Interviewer: What is the target, and where is its binding site?

Designer: It is a 3'-5' exoribonuclease from Enterobacterales, possibly just one domain. The site spans helices and loops, mixing hydrophobic and acidic side chains. All structures and binding effects here come from computer modelling, not measurement.

Interviewer: The target sequence is MKHLMIDLETMDNKPTSAIASIGAVFFDPETGEMGEQFYQRVSLGSCVGHGLTMGSETVSWWMRQDAEARSELLNDDCLDLPLALANLESFITEHSDPSKVQVWGNGAAFDNVILRNASDKCGFADPLWYYWNDRDVRTVVELSKTLGLNVRNIIKFDGVKHHALYDAIHQAKVVSYVWMYLVKIASVK

The starting minibinder is GLTIREVRRNIRKASYIVKRHKRRRDYHIRRGTNPEKIAKYSRSIPILEAEIAKLKAQLAELEAQ

Predicted complex (target, then binder):
Amino acid sequence: MKHLMIDLETMDNKPTSAIASIGAVFFDPETGEMGEQFYQRVSLGSCVGHGLTMGSETVSWWMRQDAEARSELLNDDCLDLPLALANLESFITEHSDPSKVQVWGNGAAFDNVILRNASDKCGFADPLWYYWNDRDVRTVVELSKTLGLNVRNIIKFDGVKHHALYDAIHQAKVVSYVWMYLVKIASVK
Amino acid sequence: GLTIREVRRNIRKASYIVKRHKRRRDYHIRRGTNPEKIAKYSRSIPILEAEIAKLKAQLAELEAQ
């Protein structure tokens, strides 16, 4: 598959944000098919050690979440940041072409930029994917409102809220719905 | 802080990741295919080996306490 949806759970709201977990799913927006899935918790201590940031407002927001959502912050099965990024690298490289894969974030100026900064801080010379293939869920959702769609009512969330993988799957379903809708409209005389 | 058991677990996980990267690099070398993948893995492996070395140093420090 040539489309990858990424979602991050983070500890700040900046390009330098520490990463608590990474969720990703390959998908085909033309058919709505979901492909290979990725989930990895990341050591927050490792993130801070590499110069990533934790914001007090974001920390307070996490403290107000229920225990199930806060489980994203636990060290269970977590990896240090360079190892988590190497896992993601392997996932992308073995299931797609890193030079062509289109990578979606919600928005790309958040998830995609945070991952690039994290890779740079760990000393990786190669990008996980090429930045001109960044794609933005927020732009697609805003366009859908102009088309009269309420995608939140059309595509119901299924899973654990604030879990990076379930959020990525939901976003991939939303993008696929709008994509197929647009193709359908464009093909009608 | 992490416990000795947790650091040992992370060393095992990191070792698995490095071995997998080497295996994938070597597969492409043997077949003479995907030079981009070979180069990517070859540059990443030293960074991951340095991370394992840091974990082992952390373990040694904890065990000396």

How do they meet?

Designer: Binder I17, in helix 1, rests against target A86. From helix 2, S44 and L48 meet target F124, L55 meets L83, and E51 lies along D80, P82 and L83.

Interviewer: What does the mutation L48→R do?

Designer: Computed binding goes down. The binder's leucine covered target F124, whereas the mutant has no reliable placement. A charged side chain probably suits that aromatic surface poorly.

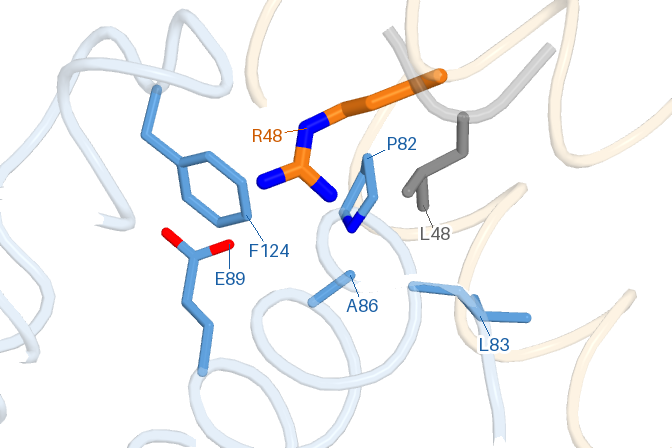
L48→R near target P82, L83 and F124, with the old side chain gray, the new orange and target residues blue. The close-ups each come from a single predicted structure, whose polar contacts are dashed; the text follows the consensus of the predictions, so the two can differ.

Interviewer: And E51→R?

Designer: It is predicted to bind worse. Swapping the glutamate beside target D80 for a positive residue looks attractive, but the resulting pose is uncertain. The glutamate's fit along P82 and L83 may outweigh any repulsion.

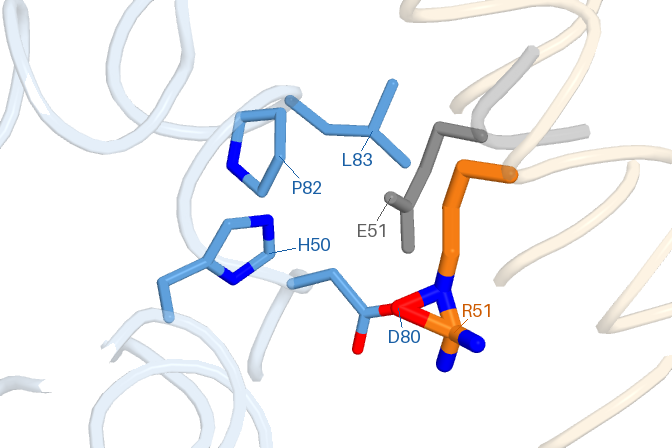
E51→R near target D80, P82 and L83.

Interviewer: What about A14→K, in helix 1?

Designer: Computed binding drops. The alanine only grazed target L83, and with lysine no dependable pose emerges. There may be little room for a long, charged side chain.

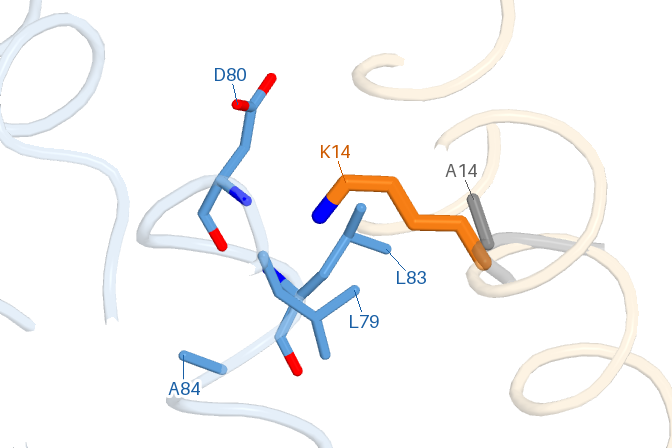
A14→K, overlaid on the earlier pose, near target L79, D80 and L83.

Interviewer: How does E51→K fare?

Designer: This mutant is predicted to bind worse, with no trustworthy pose. As with arginine, offering target D80 an opposite charge apparently fails to replace what glutamate provides.

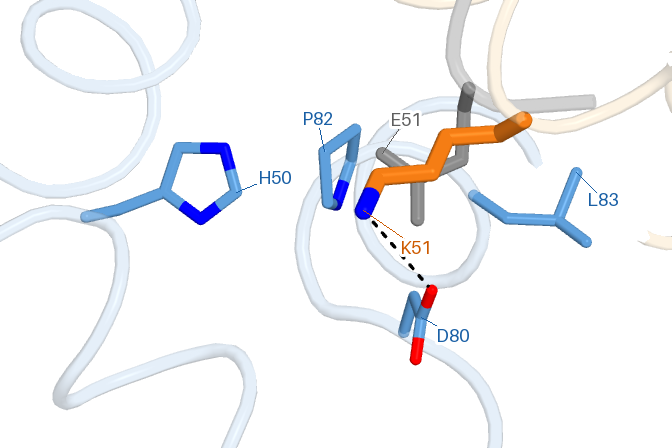
E51→K near target D80, P82 and L83.

Interviewer: What happens with A39→V, I47→V and L48→Y together, in helix 2?

Designer: Computed binding falls. Originally A39 had no stable partner, I47 brushed target C122 and G123, and L48 met F124. The mutant cannot be placed reliably, and no single mutation can be blamed.

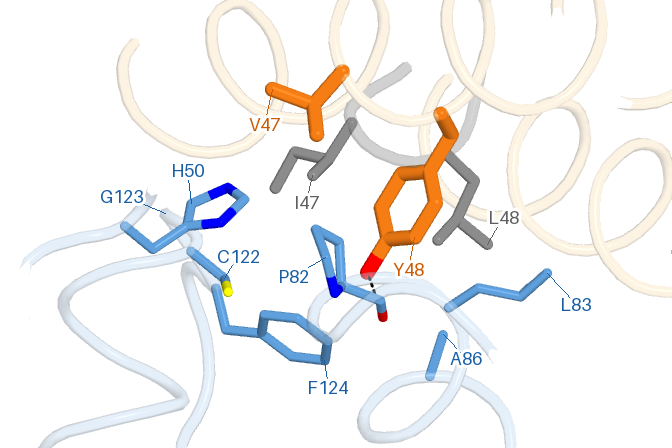
L48→Y and I47→V near target C122, G123 and F124.

Interviewer: And E36→D, in the same helix?

Designer: Computed binding is essentially unchanged. The side chain shortens but keeps its charge, and neither version consistently touches the target. The starting design remains the current lead.

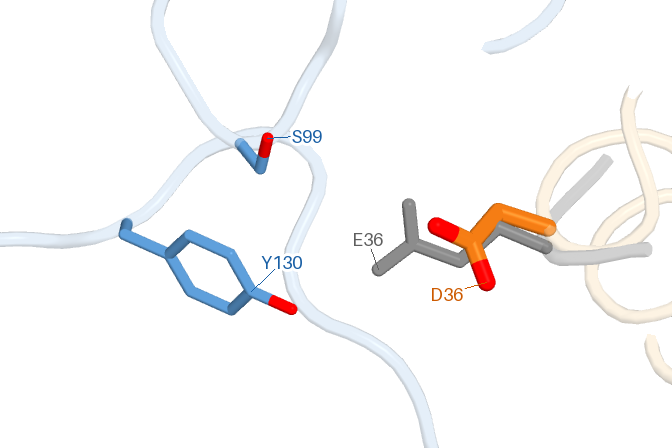
E36→D with target S99 and Y130.

Interviewer: What does L48→A do?

Designer: It is predicted to bind worse, and its pose is doubtful. Alanine is nonpolar but probably too short to cover target F124 as leucine does.

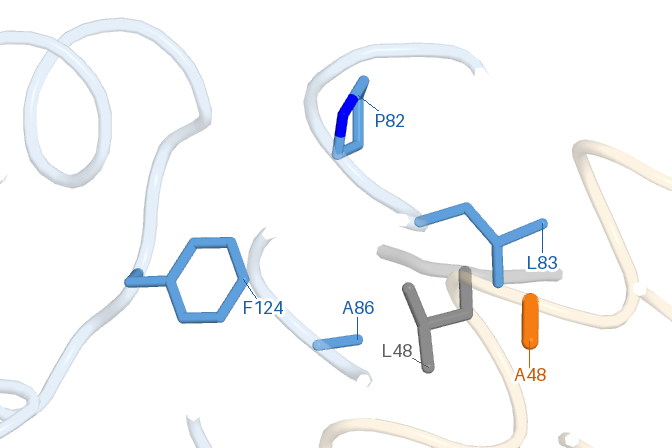
L48→A near target P82, L83 and F124.

Interviewer: And L48→K?

Designer: Computed binding goes down, without a dependable pose. Taken with arginine and alanine, this suggests that the surface at target F124 wants both leucine's bulk and its nonpolar character.

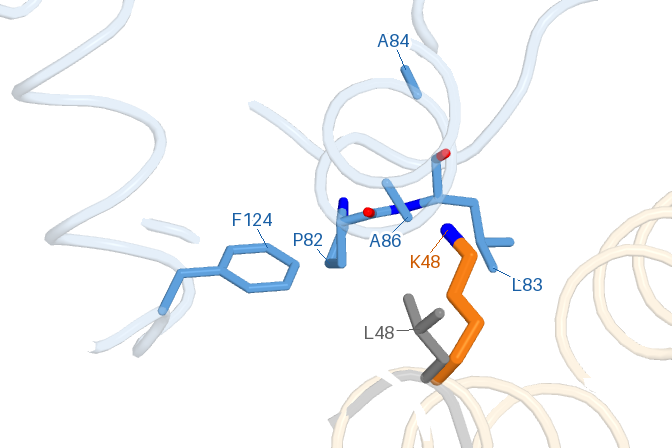
L48→K, overlaid on the earlier pose, near target P82, L83 and F124.

Interviewer: What about K13→I and Y16→R in helix 1, combined with E36→D?

Designer: Computed binding goes up sharply, and this mutant becomes the current lead. None of the old residues had a stable partner. Now I13 lightly touches target L79 and N87, while R16 and D36 remain unengaged. The binder repositions, with E6 and N10 hydrogen bonding to the backbone of target D77 and C78, respectively.

Interviewer: Can the mutations be told apart?

Designer: Only partly. E36→D made no real difference alone, which points toward the other two. A hydrophobic residue near target L79 is plausible, but its effect is not isolated.

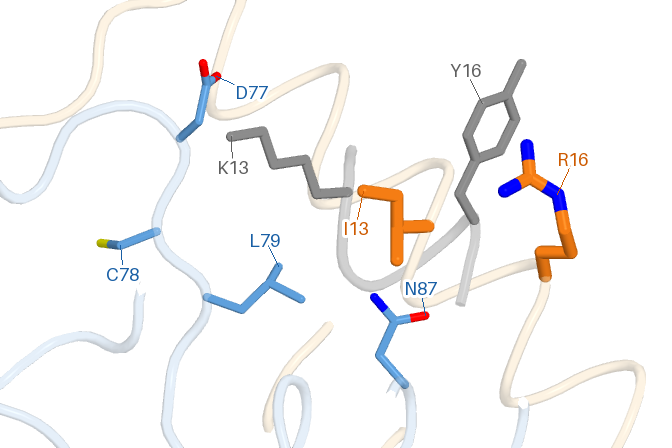
K13→I and Y16→R with target D77, C78, L79 and N87.

Interviewer: How do L2→S, in the opening loop, and L48→I and L55→F, in helix 2, fare together?

Designer: The mutant is predicted to bind much worse. S2 loses leucine's light touch on target N75, D77 and C78. Position 48 trades F124 for L83, and F55 lies against D80 and L83. The binder shifts, gaining hydrogen bonds to target N87 and S90 but losing E6's bond to D77. Leaving F124 may matter, though the mutations cannot be separated.

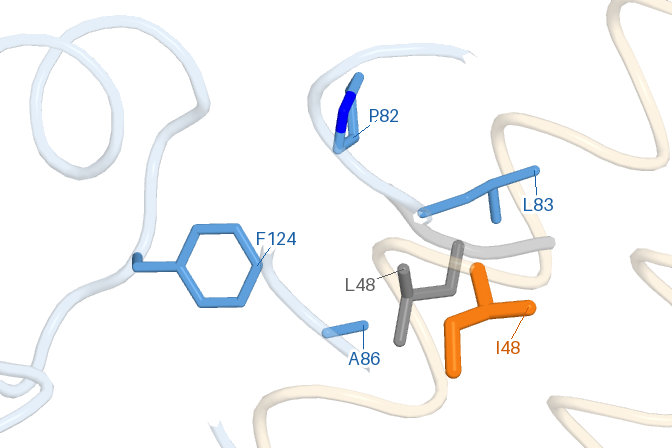
L48→I near target P82, L83, A86 and F124.

Interviewer: What does I47→L do by itself?

Designer: Computed binding rises, making this the current lead. Isoleucine lay against target G123 and F124, while leucine reaches H50, P82 and C122. Branching farther from the backbone may fit that recess better. The pose also moves: binder G1 and R9 gain hydrogen bonds to target D77 and N87, replacing those from E6 and N10 to D77 and C78.

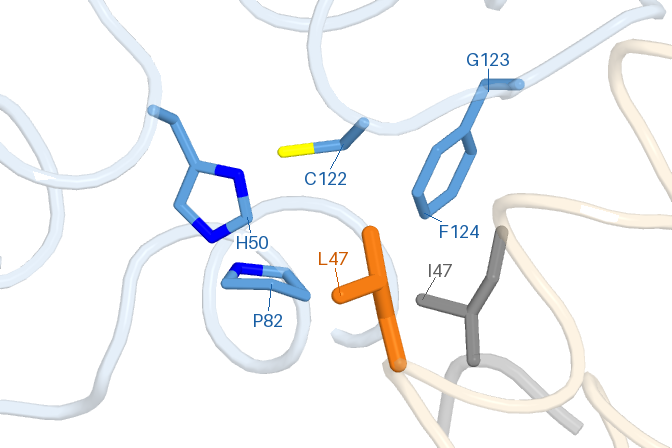
I47→L near target H50, P82 and C122.

Interviewer: And R43→L, a helical turn away?

Designer: Computed binding holds about level. Arginine hydrogen bonded to the backbone of target D120 and touched G123, whereas leucine rests against C122 and G123. The exchange seems roughly even, and the current lead keeps R43.

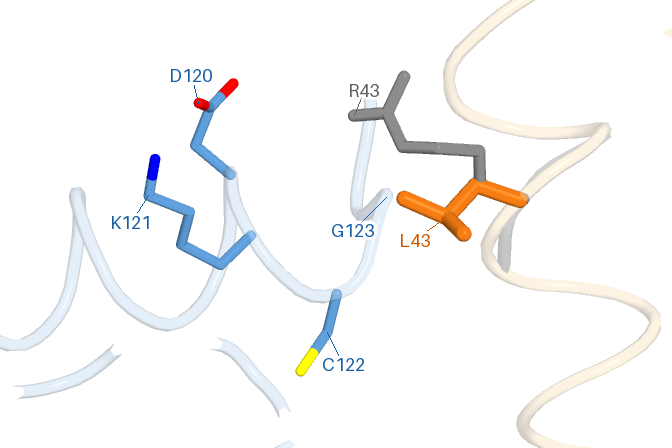
R43→L near target D120, C122 and G123.

Interviewer: What about N10→L, in helix 1?

Designer: It is predicted to bind better and becomes the current lead. Asparagine sat against target L79 and L83 and hydrogen bonded to N87. Leucine touches the same residues without that bond, and probably suits the neighboring leucines better. Elsewhere, binder R20 gains a salt bridge to target D126, while K37 loses its own.

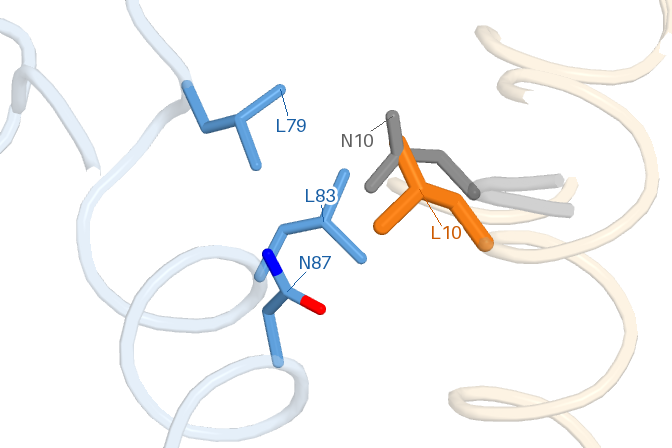
N10→L near target L79, L83 and N87.

Interviewer: What does R43→L do in this background?

Designer: Computed binding stays about the same. Leucine again trades the bond to target D120 for contact with C122 and G123. Binder R20 also loses its bridge to D126, and L48 its contact with F124, so the contacts don't fully explain the even result. R43 stays.

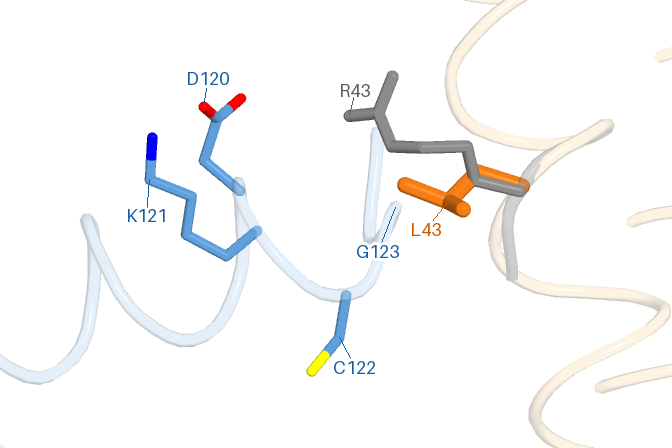
R43→L with target D120, K121, C122 and G123.

Interviewer: And E51→Y?

Designer: Computed binding goes down steeply. Glutamate lay along target D80 and L83, while tyrosine instead touches P82 and hydrogen bonds to H50. Binder G1, L10 and H21 lose their holds on target D77, L83 and F124, though other contacts form. Like arginine and lysine, tyrosine may simply fit this spot less well than glutamate.

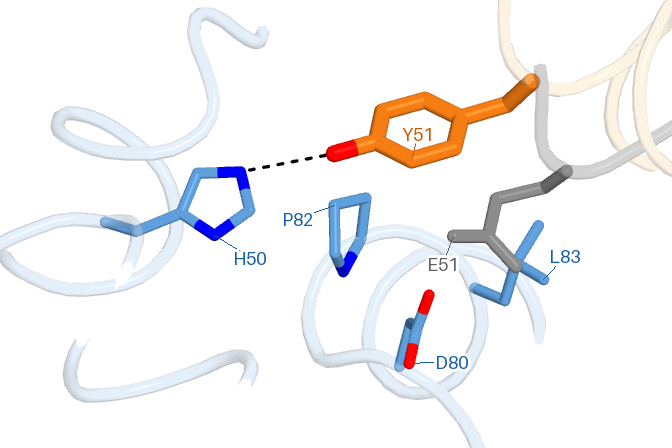
E51→Y near target H50, D80, P82 and L83.

Interviewer: What about I17→L in helix 1, with Y41→F and S44→A in helix 2?

Designer: That mutant is predicted to bind far worse. Both helix 2 mutations remove a hydroxyl, and the hydrogen bonds from Y41 to target D126 and from S44 to the G123 backbone disappear. F41 touches G123, A44 disengages, and position 17 moves from target E89 toward P82 and F124. The shifted binder also loses R20's salt bridge to D126. The missing hydroxyls are plausible causes, but neither is tested alone.

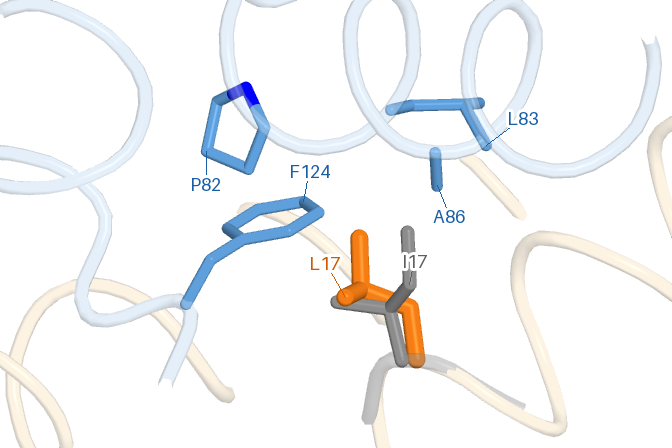
I17→L, with the old binder overlaid on the new pose, near target P82, A86 and F124.

Interviewer: Which design comes out best overall?

Designer: The one carrying N10→L, K13→I, Y16→R, E36→D and I47→L. It is predicted to bind far better than the start, with a confidently modelled interface.

Its sequence is GLTIREVRRLIRIASRIVKRHKRRRDYHIRRGTNPDKIAKYSRSIPLLEAEIAKLKAQLAELEAQ

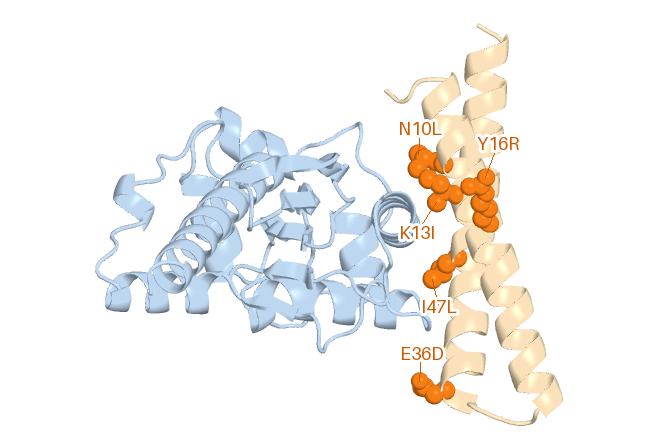
The final complex, with the target pale blue, the binder pale orange and side chains differing from the start as orange spheres.

Interviewer: So what does this target want from a binder?

Designer: The predictions favor a hydrophobic center across both helices. That means leucine at binder position 10 against target L79 and L83, at 47 against H50, P82 and C122, and at 48 against P82 and F124. I13 and I17 cover target A86, and L55 meets L83, though their individual contributions are untested.

Around that center, the best model uses polar partners. Binder R20, R24 and Y41 engage target D126, S44 bonds to the G123 backbone, K40 pairs with D120, and K54 with D80. Position 43 tolerates arginine or leucine, and 36 either acidic residue.

The predictions argue against charging or shrinking L48, putting lysine at 14, or replacing E51 with arginine, lysine or tyrosine, despite its acidic neighbor on the target. They also urge caution in removing the hydroxyls at 41 and 44.